# Antibody Fv design against a pentatricopeptide repeat-containing protein

Target, a pentatricopeptide repeat-containing protein from Pentapetalae: MSRADSHCTPHAAAYALLVHGFCRNGFVLEALKVLRAMVGADMAPAADSRTRVYRSLLREARIGEAKELDAALRCVGDGGEGFGKVVNLLDRMIGNWVK

Starting Fv, numbered sequentially along each chain: VH: EVQLVESGGGLIQPGGSLRLSCVVSGFTLSHAVMSWIRQAPGKGLEWVSVIRTRGNTHYADSVKGRFTISRDSSQNTLYLQMNSLRAEDTAVYYCAREEDDGVAWGQGTLVTVSS VL: DIQMTQSPSPLSASVGDRVTITCQASQDFSNLLNWYQQKPGKAPKLLIHDASKLQAGVPSRFSGSGSGTDFTFTISSLQPEDIATYYCQQQGGGVLTFGGGTKVEIK

A model of the two together, with the target as the first chain:
């Protein structure tokens, strides 16, 4: 979905299903892209989705990134702050992904 | 069903070498994060080494430079090559797989390092 | 590495007692904490993963709670078959590290 598309805010459950499916199949980069779209729409990921992404990053030996992202995601939604910072972090992680 | 079966333990003199094997089934070894964990008699559990999906390895300081973790995915087997063995390496050695819902363990194989 | 400090060790209690074991970590690890039961001569048996999620087939008298660096394992009513050593173990710090263990004995 490009940024030029009309705004559509799918239910959080749909995003979670995609994150979980990509994590299950080892498509960590695609899971990060879904998470980026979710946070970009001001939606805080549920704990289960955060845990699955965390484990997937550990499997990829990206321990520092896993810890940084988890800490940032836990702060999302406290007074509406943190979404922009998580988006920037995810953009950096996606942009630097060597696969 | 996930299964992990260790073998290769035995009695060895200090300075000797042993290679432990862990034959796995029920999952693809190259897609798993695998560890060796040991337990000295009457003592707690100590992590020894890990090999990750991309083949990256890490070792506990107590074994670094002496032990090598490796895998052969065509034989579904994880290995621990143990060189320059010391009395303090005496332990039951477990093969373990990290999972989304915890850790799966093998039954263990005993290594005794003694004169 | 993340150090895990487990208490008490050892622990004696009567059948029917509520047993509580605590585990404190030197660093946060995203609550990926496991609790094991180990009987002599056997590999550790996983009871609880992710701090509070009970493994299939594990009796409901076993529970876990906590977050951050402080975690608790509880047996609500101790049974004779619960004589074992219990370990906490973190799975979120990059390598696996274990608490020192708590041997639970029946008076």
């Amino acid at each position: 979905m490009s940024r030029a598309d009309s705004h559509c805010t799918p239910h959080a459950a749909a995003y979670a299903l995609l994150v979980h499916g990509f994590c299950r199949n080892g498509f960590v980069l695609e899971a990060l892209k879904v998470l980026r779209a979710m946070v970009g729409a001001d939606m805080a990921p549920a704990a289960d989705s955060r845990t699955r992404v965390y484990r997937s990053l550990l499997r990829e030996a990206r321990i520092g990134e896993a810890k940084e992202l988890d800490a940032a995601l836990r702060c999302v939604g406290d007074g509406g702050e943190g979404f922009g910072k998580v988006v920037n972090l995810l953009d950096r992680m996606i942009g630097n992904w060597v696969k | 069903e996930v299964q992990l079966v260790e073998s290769g333990g035995g009695l060895i003199q200090p300075g000797g070498s042993l290679r432990l094997s862990c034959v796995v089934s029920g999952f693809t070894l190259s897609h798993a994060v695998m560890s060796w964990i040991r337990q000295a008699p009457g003592k707690g559990l100590e992590w020894v080494s890990v090999i990750r999906t991309r083949g990256n390895t890490h070792y506990a300081d107590s074994v670094k430079g002496r032990f090598t973790i490796s895998r052969d995915s065509s034989q579904n087997t994880l290995y621990l090559q143990m060189n320059s063995l010391r009395a303090e390496d005496t332990a039951v050695y477990y093969c373990a797989r990290e999972e989304d819902d915890g850790v799966a363990w093998g039954q263990g194989t005993l290594v005794t390092v003694s004169s | 590495d993340i150090q895990m400090t487990q208490s008490p060790s050892p622990l004696s209690a009567s059948v029917g007692d509520r047993v509580t074991i605590t585990c404190q970590a030197s660093q946060d690890f995203s609550n990926l904490l496991n609790w094991y039961q180990q009987k002599p001569g056997k590999a550790p048996k996983l009871l609880i993963h992710d701090a509070s999620k009970l493994q299939a087939g594990v009796p409901s008298r076993f529970s876990g709670s906590g977050s951050g660096t402080d975690f608790t394992f509880t047996i609500s009513s101790l049974q004779p078959e619960d004589i074992a050593t219990y370990y906490c173990q973190q799975q979120g710090g990059g390598v696996l590290t274990f608490g020192g263990g708590t041997k639970v004995e029946i008076k």

All structures and effects on binding described here were predicted computationally, not measured.

## Trial 1: heavy-chain E99D

The heavy-chain E99D variant was built from the starting design, the first template, and was predicted to be neither stronger nor weaker as a binder. In CDR-H3, Glu99 hydrogen-bonded to target Arg55 through its backbone, and Asp99 did the same, which probably made side-chain length unimportant. The template stayed as it was.

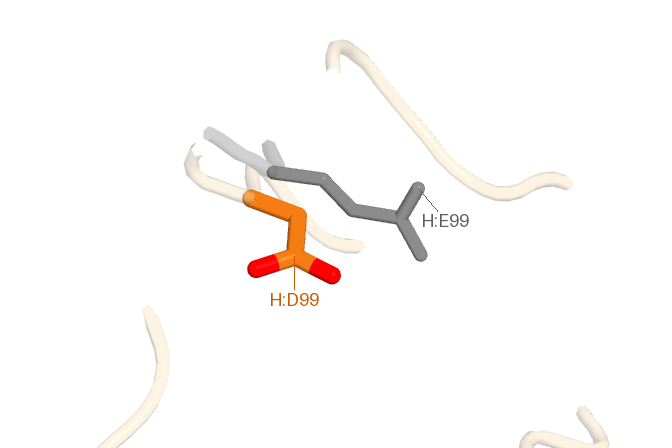
Heavy-chain E99D, with the old side chain gray and the new one orange; target residues, blue in the close-ups, are too distant to be drawn here. Here and below, any dashes link polar atoms that lie close in one sampled model; only those that persist from model to model count as bonds in the text.

## Trial 2: heavy-chain V33G

Put simply, heavy-chain V33G was predicted to make the binder hold the target less tightly. Val33 in CDR-H1 lay against target Arg59, which glycine hardly reached. Heavy-chain Thr53 and Arg54 gained contacts, but heavy-chain Asp100 stopped packing against target Arg55. Position 33 seemed to need a side chain to support Arg59, and the change was dropped.

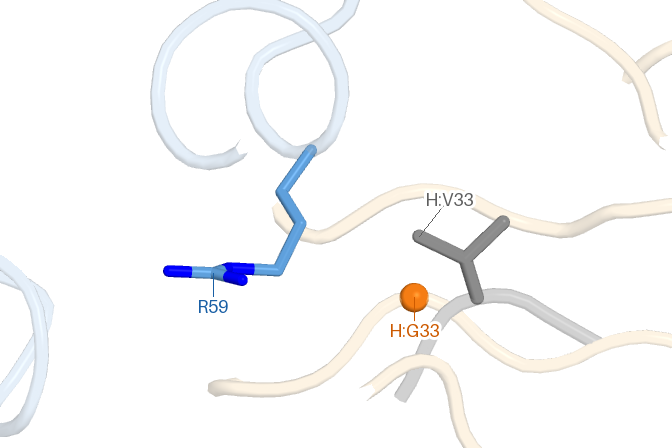
Heavy-chain V33G beside target Arg59.

## Trial 3: heavy-chain G102A

Judged against the template, heavy-chain G102A conferred diminished predicted binding and was not kept. Neither residue at this CDR-H3 position made lasting contact with the target. Farther away, light-chain Ser30 lost its hydrogen bond to target Asp70, while light-chain Asp28 escaped an unfavorable approach to the same acid. The added methyl may have shifted the loop, but the contacts gave no direct explanation.

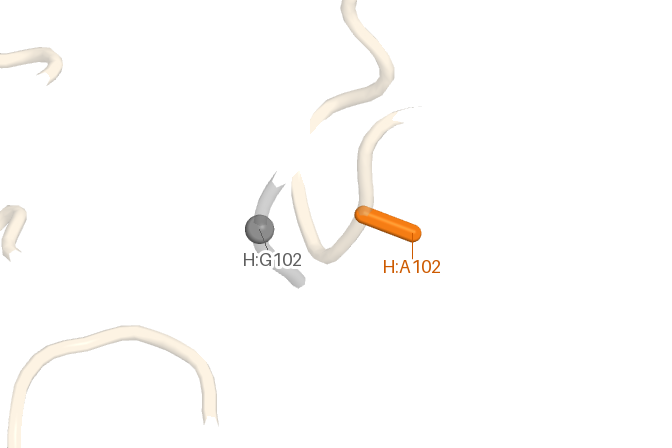
Heavy-chain G102A, with no target residue near enough to draw.

## Trial 4: heavy-chain D100I + light-chain D50R

Carrying heavy-chain D100I + light-chain D50R, the modelled complex appeared far less stable than the template. Asp100 in CDR-H3 had formed a salt bridge with target Arg59 and contacted Arg55, while Asp50 in CDR-L2 had bridged to Arg55. The variant could not be placed reliably on the target. Removing two acids and adding a positive charge plausibly clashed with this basic patch, though the two effects could not be separated. Both changes were discarded.

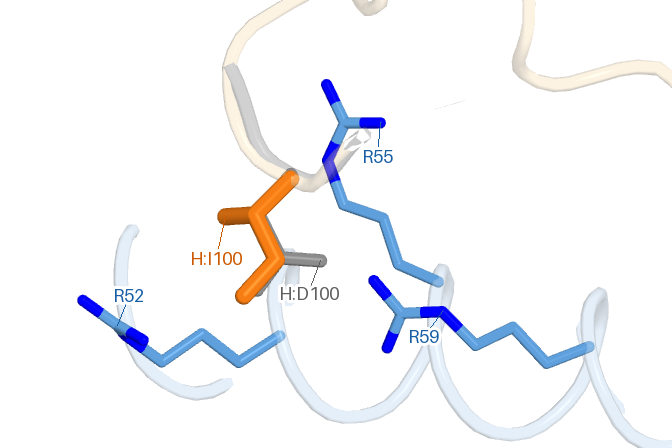
Heavy-chain D100I, laid onto the template's pose, with target Arg52, Arg55 and Arg59.

## Trial 5: light-chain S52T

The light-chain S52T variant was expected to bind about as well as the template, which was retained. Neither serine nor threonine at this CDR-L2 position consistently reached the target. A new hydrogen bond from light-chain Gln27 to target Lys67 brought no evident benefit.

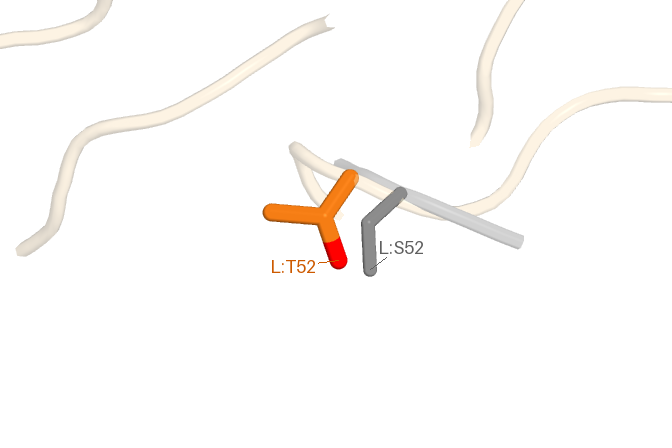
Light-chain S52T, with no target residue close enough to show.

## Trial 6: heavy-chain R52M + light-chain D50W

Built from the template, the heavy-chain R52M + light-chain D50W variant was predicted to be much the weaker binder and was set aside. Heavy-chain Arg52 in CDR-H2 had hydrogen-bonded to the backbone of target Leu58 and rested on Ala61, and light-chain Asp50 had paired with target Arg55. No dependable binding geometry emerged. A bulky tryptophan may have crowded Arg55, but methionine could also have contributed.

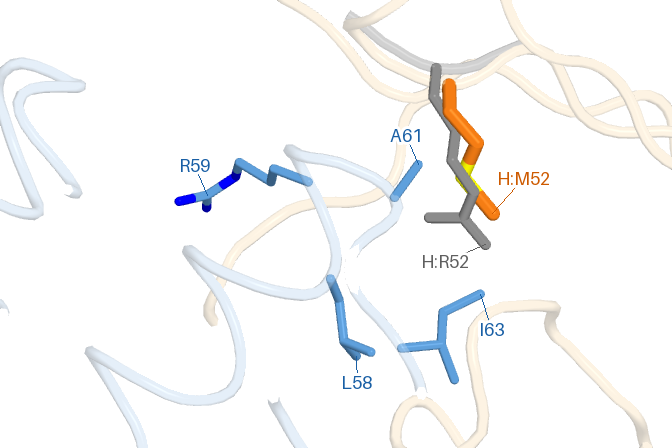
Heavy-chain R52M, laid onto the template's pose, with target Leu58, Arg59, Ala61 and Ile63.

## Trial 7: heavy-chain R52F + heavy-chain E99D + light-chain Q91E

Together, heavy-chain R52F + heavy-chain E99D + light-chain Q91E made the binder stick more tightly in the prediction, and the variant became the template. Phe52 gave up the arginine's hydrogen bond but packed across target Leu58, Arg59 and Ala61, a surface whose aliphatic groups suit an aromatic ring. In CDR-L3, Gln91 had only grazed target Arg55 and Leu58, whereas Glu91 formed a salt bridge with Arg55. Asp99 made only glancing contacts.

Nearby, heavy-chain Thr53 gained packing and a backbone hydrogen bond with target Arg59, and heavy-chain Arg54 traded its salt bridge with target Glu60 for a bond to that residue's backbone. Since E99D alone had been neutral, the other two changes were the likelier contributors, but neither was isolated.

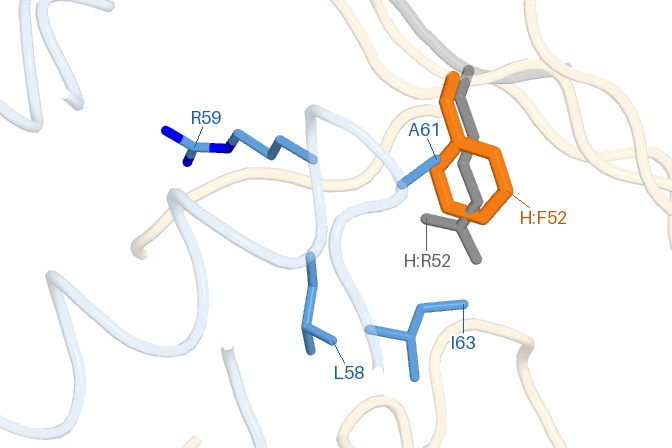
Heavy-chain R52F with target Leu58, Arg59, Ala61 and Ile63.

## Trial 8: heavy-chain N56Q

Judged against the new template, heavy-chain N56Q conferred improved predicted binding and was carried forward. Both amides at this CDR-H2 position rested against target Ala61. The longer glutamine may have fitted that loop more comfortably, but the unchanged contacts did not account for the gain.

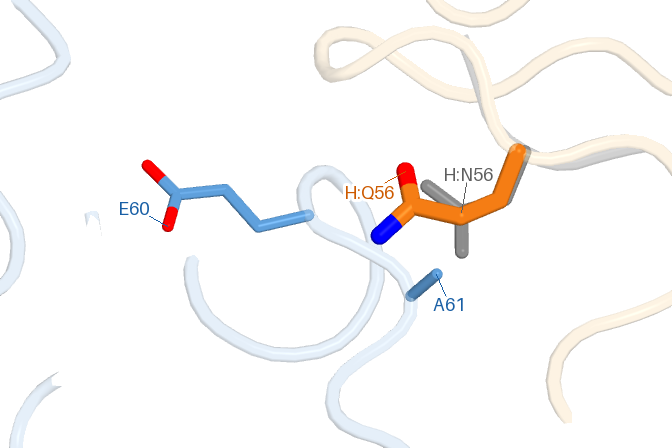
Heavy-chain N56Q beside target Glu60 and Ala61.

## Trial 9: heavy-chain V33S + light-chain G93Q

With heavy-chain V33S + light-chain G93Q, the modelled complex appeared more stable than the template and replaced it. Ser33 preserved the packing against target Arg59 that glycine had lost. In CDR-L3, Gly93 had only brushed target Ile63 and Lys67, while Gln93 was long enough to hydrogen-bond to Lys67.

Salt bridges also appeared from heavy-chain Glu98 to target Arg55 and Arg59, and from heavy-chain Asp100 to target Arg52, though heavy-chain Asp99 lost a backbone bond to Arg55. This richer charge pairing may explain the gain, which could not be assigned to either change alone.

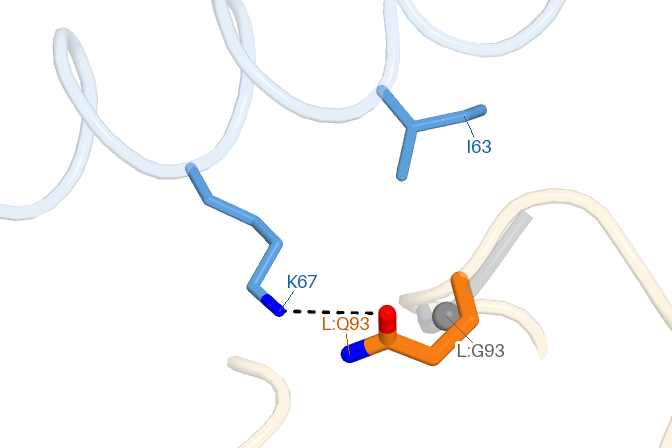
Light-chain G93Q with target Ile63 and Lys67.

## Trial 10: heavy-chain R54G

The heavy-chain R54G variant was predicted to bind less avidly than the template and was dropped. Arg54 in CDR-H2 had hydrogen-bonded to the backbone of target Glu60 and packed against Glu60 and Arg62. Glycine lost all of this. Those contacts apparently outweighed any repulsion between Arg54 and target Arg62.

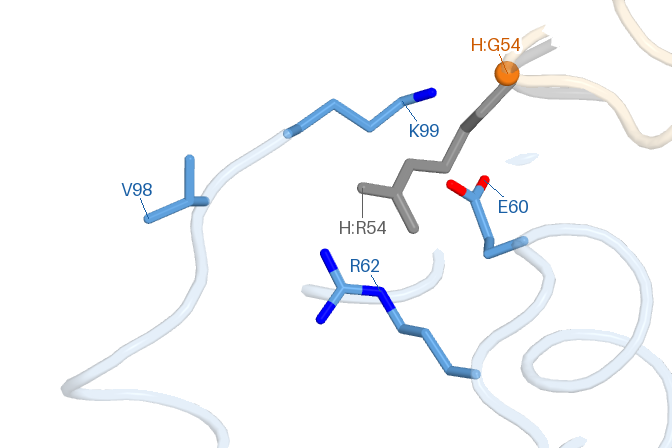
Heavy-chain R54G with target Glu60, Arg62, Val98 and Lys99.

## Trial 11: heavy-chain D100E + light-chain G92P

The heavy-chain D100E + light-chain G92P variant, made from the template, was computed to be by far the weaker binder and was not adopted. Asp100 had bridged target Arg52 and Arg59, but Glu100 held only Arg52. Gly92 in CDR-L3 had hydrogen-bonded through its backbone to target Tyr54, and proline, which is rigid and lacks an amide hydrogen, lost that contact. Light-chain Glu91 and Gln93 also let go of target Arg55 and Lys67, suggesting a disturbed CDR-L3. Either change could have been responsible.

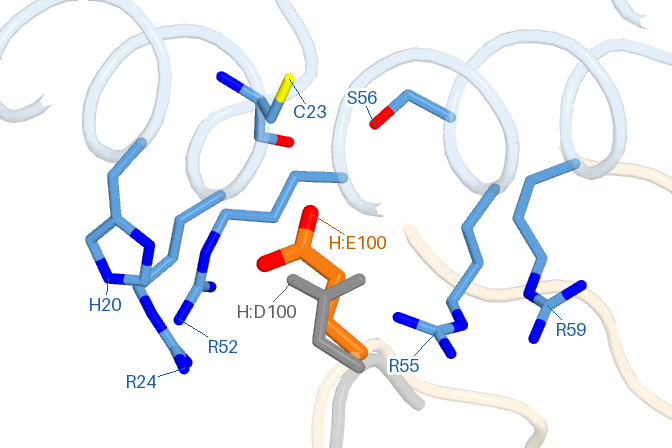
Heavy-chain D100E among target residues including Arg52, Arg55 and Arg59.

## Trial 12: light-chain F29L + light-chain D50T

In short, light-chain F29L + light-chain D50T left the binder's predicted grip just as before, and the template stood. Position 29 in CDR-L1 only skimmed target Tyr54 with either residue. Thr50 replaced the salt bridge to target Arg55 with a hydrogen bond. New hydrogen bonds, including light-chain Ser30 to target Arg50 and light-chain Asn31 to target Thr51, may have offset the lost charge.

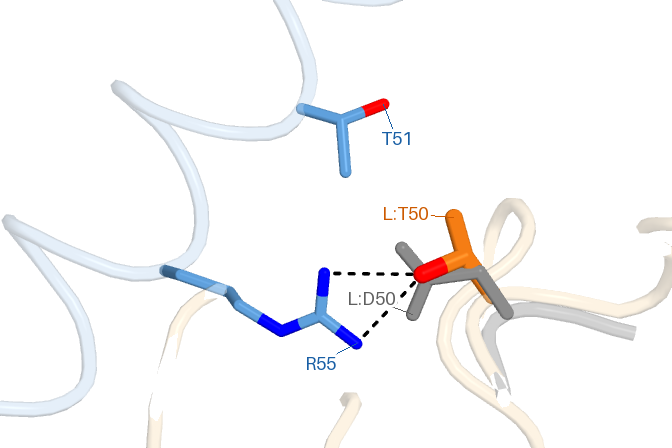
Light-chain D50T with target Thr51 and Arg55.

## Trial 13: heavy-chain D100T

Relative to the template, heavy-chain D100T conferred greatly diminished predicted binding and was discarded. Threonine made only faint contact where aspartate had formed salt bridges with target Arg52 and Arg59, and heavy-chain Glu98 lost its bridge to target Arg55. This single change isolated the importance of Asp100, most likely as a short acid positioned to hold two arginines at once.

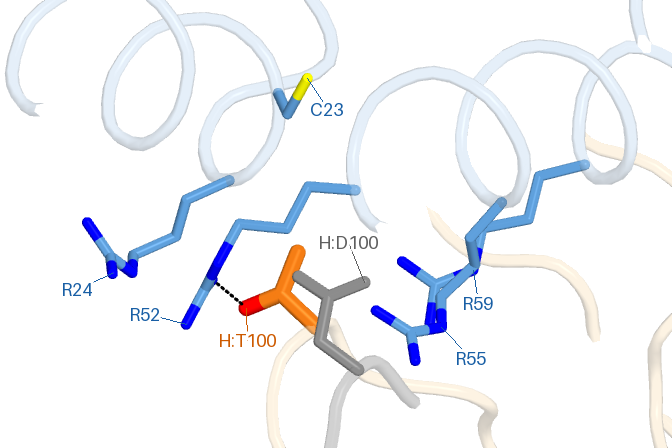
Heavy-chain D100T with target Cys23, Arg24, Arg52, Arg55 and Arg59.

## Trial 14: light-chain D50N

Carrying light-chain D50N, the modelled complex appeared as stable as the template, which remained in place. Asn50 hydrogen-bonded to target Arg55 instead of forming a salt bridge. Light-chain His49 added another hydrogen bond to Arg55, while light-chain Lys53 lost its bridge to target Asp48. Charge at position 50 seemed dispensable, perhaps because heavy-chain Glu98 and light-chain Glu91 already paired with Arg55.

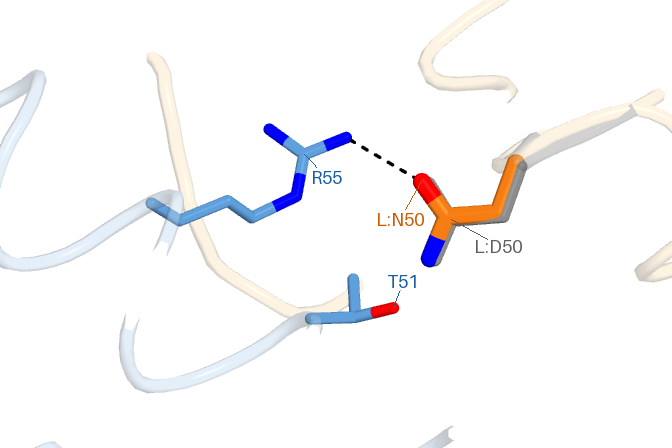
Light-chain D50N beside target Thr51 and Arg55.

## Trial 15: heavy-chain Q56K + light-chain D50E

The heavy-chain Q56K + light-chain D50E variant was expected to bind about as well as the template and was not carried forward. Lys56 lay against target Ala61 as glutamine had. Glu50 kept the salt bridge to target Arg55 but came close to the like-charged target Asp48. Heavy-chain Arg54 moved its hydrogen bond from the backbone of target Glu60 to that of Lys99. Small gains and losses may have cancelled.

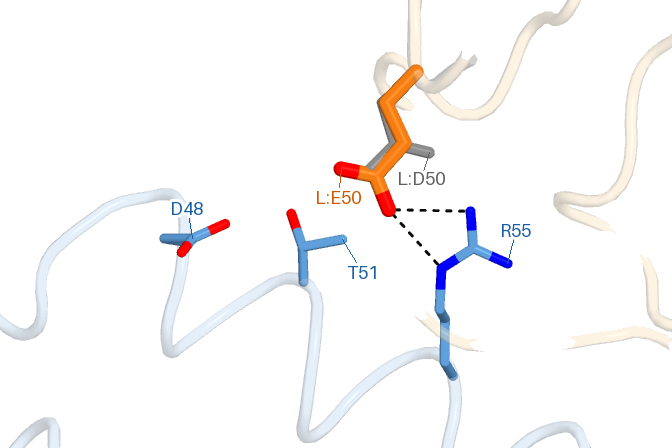
Light-chain D50E with target Asp48, Thr51 and Arg55.

## Trial 16: light-chain L32K + light-chain G92D

Derived from the template, the light-chain L32K + light-chain G92D variant was predicted to be a far weaker binder, and neither change was kept. Leu32 in CDR-L1 had packed against target Tyr54 and Arg55. Lys32 lay against Thr51 and Tyr54 instead, forming a salt bridge with target Asp70 but approaching the positive Arg74. Asp92 bridged to target Lys67 and lost glycine's backbone bond to Tyr54.

Light-chain Ser30, Glu91 and Gln93 also lost their contacts with target Tyr54, Arg55 and Lys67, respectively. The new salt bridges apparently could not repay this disruption, and the changes were not tested separately.

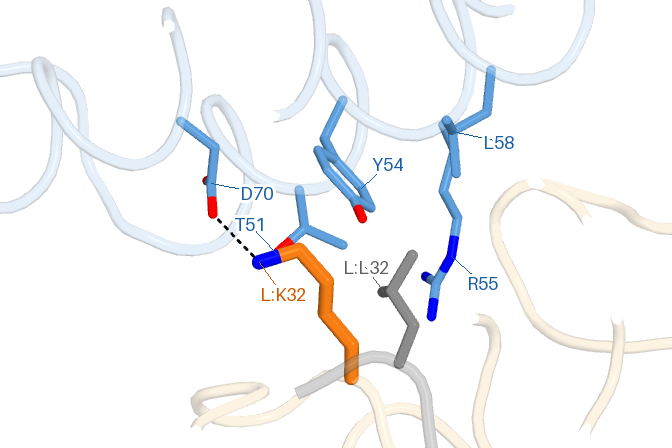
Light-chain L32K with target Thr51, Tyr54, Arg55, Leu58 and Asp70.

## The final design and what the predictions favored

The best design came from trial 9 and carried heavy-chain V33S + R52F + N56Q + E99D and light-chain Q91E + G93Q. It was predicted to bind far better than the starting design, with a confidently modelled interface.

Final sequence: VH: EVQLVESGGGLIQPGGSLRLSCVVSGFTLSHASMSWIRQAPGKGLEWVSVIFTRGQTHYADSVKGRFTISRDSSQNTLYLQMNSLRAEDTAVYYCAREDDDGVAWGQGTLVTVSS VL: DIQMTQSPSPLSASVGDRVTITCQASQDFSNLLNWYQQKPGKAPKLLIHDASKLQAGVPSRFSGSGSGTDFTFTISSLQPEDIATYYCQQEGQGVLTFGGGTKVEIK

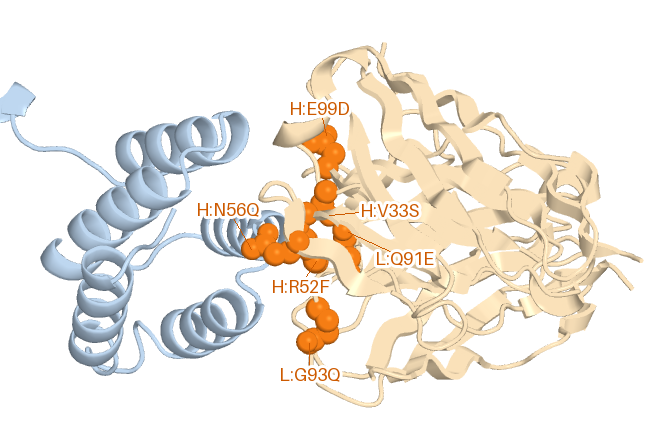
The whole final complex, with the target pale blue, the binder pale orange and side chains that differ from the start as orange spheres.

The predictions favored acids facing the target's helical Arg52, Arg55 and Arg59. Heavy-chain Asp100 had the clearest support, since every variant replacing it fared far worse, and heavy-chain Glu98 and light-chain Glu91 completed the network. Light-chain position 50 needed only a modest polar partner for Arg55, with Asp, Asn, Thr and Glu all tolerated.

Along target Leu58 to Arg62, the favored heavy-chain residues were a small side chain at 33, an aromatic at 52, Thr53 for backbone hydrogen bonds, a long arginine at 54 and glutamine at 56, where lysine also seemed acceptable. On the light chain, the best design kept Ser30, Leu32 and Gly92 around target Tyr54 and used Gln93 to reach Lys67, with Asp28 and Lys53 pairing with target Arg74 and Asp48.

The predictions argued against glycine at heavy-chain 33 or 54, alanine at heavy-chain 102 and loss of heavy-chain Asp100. On evidence from paired changes only, they also discouraged Arg or Trp at light-chain 50, Lys at light-chain 32 and Pro or Asp in place of light-chain Gly92.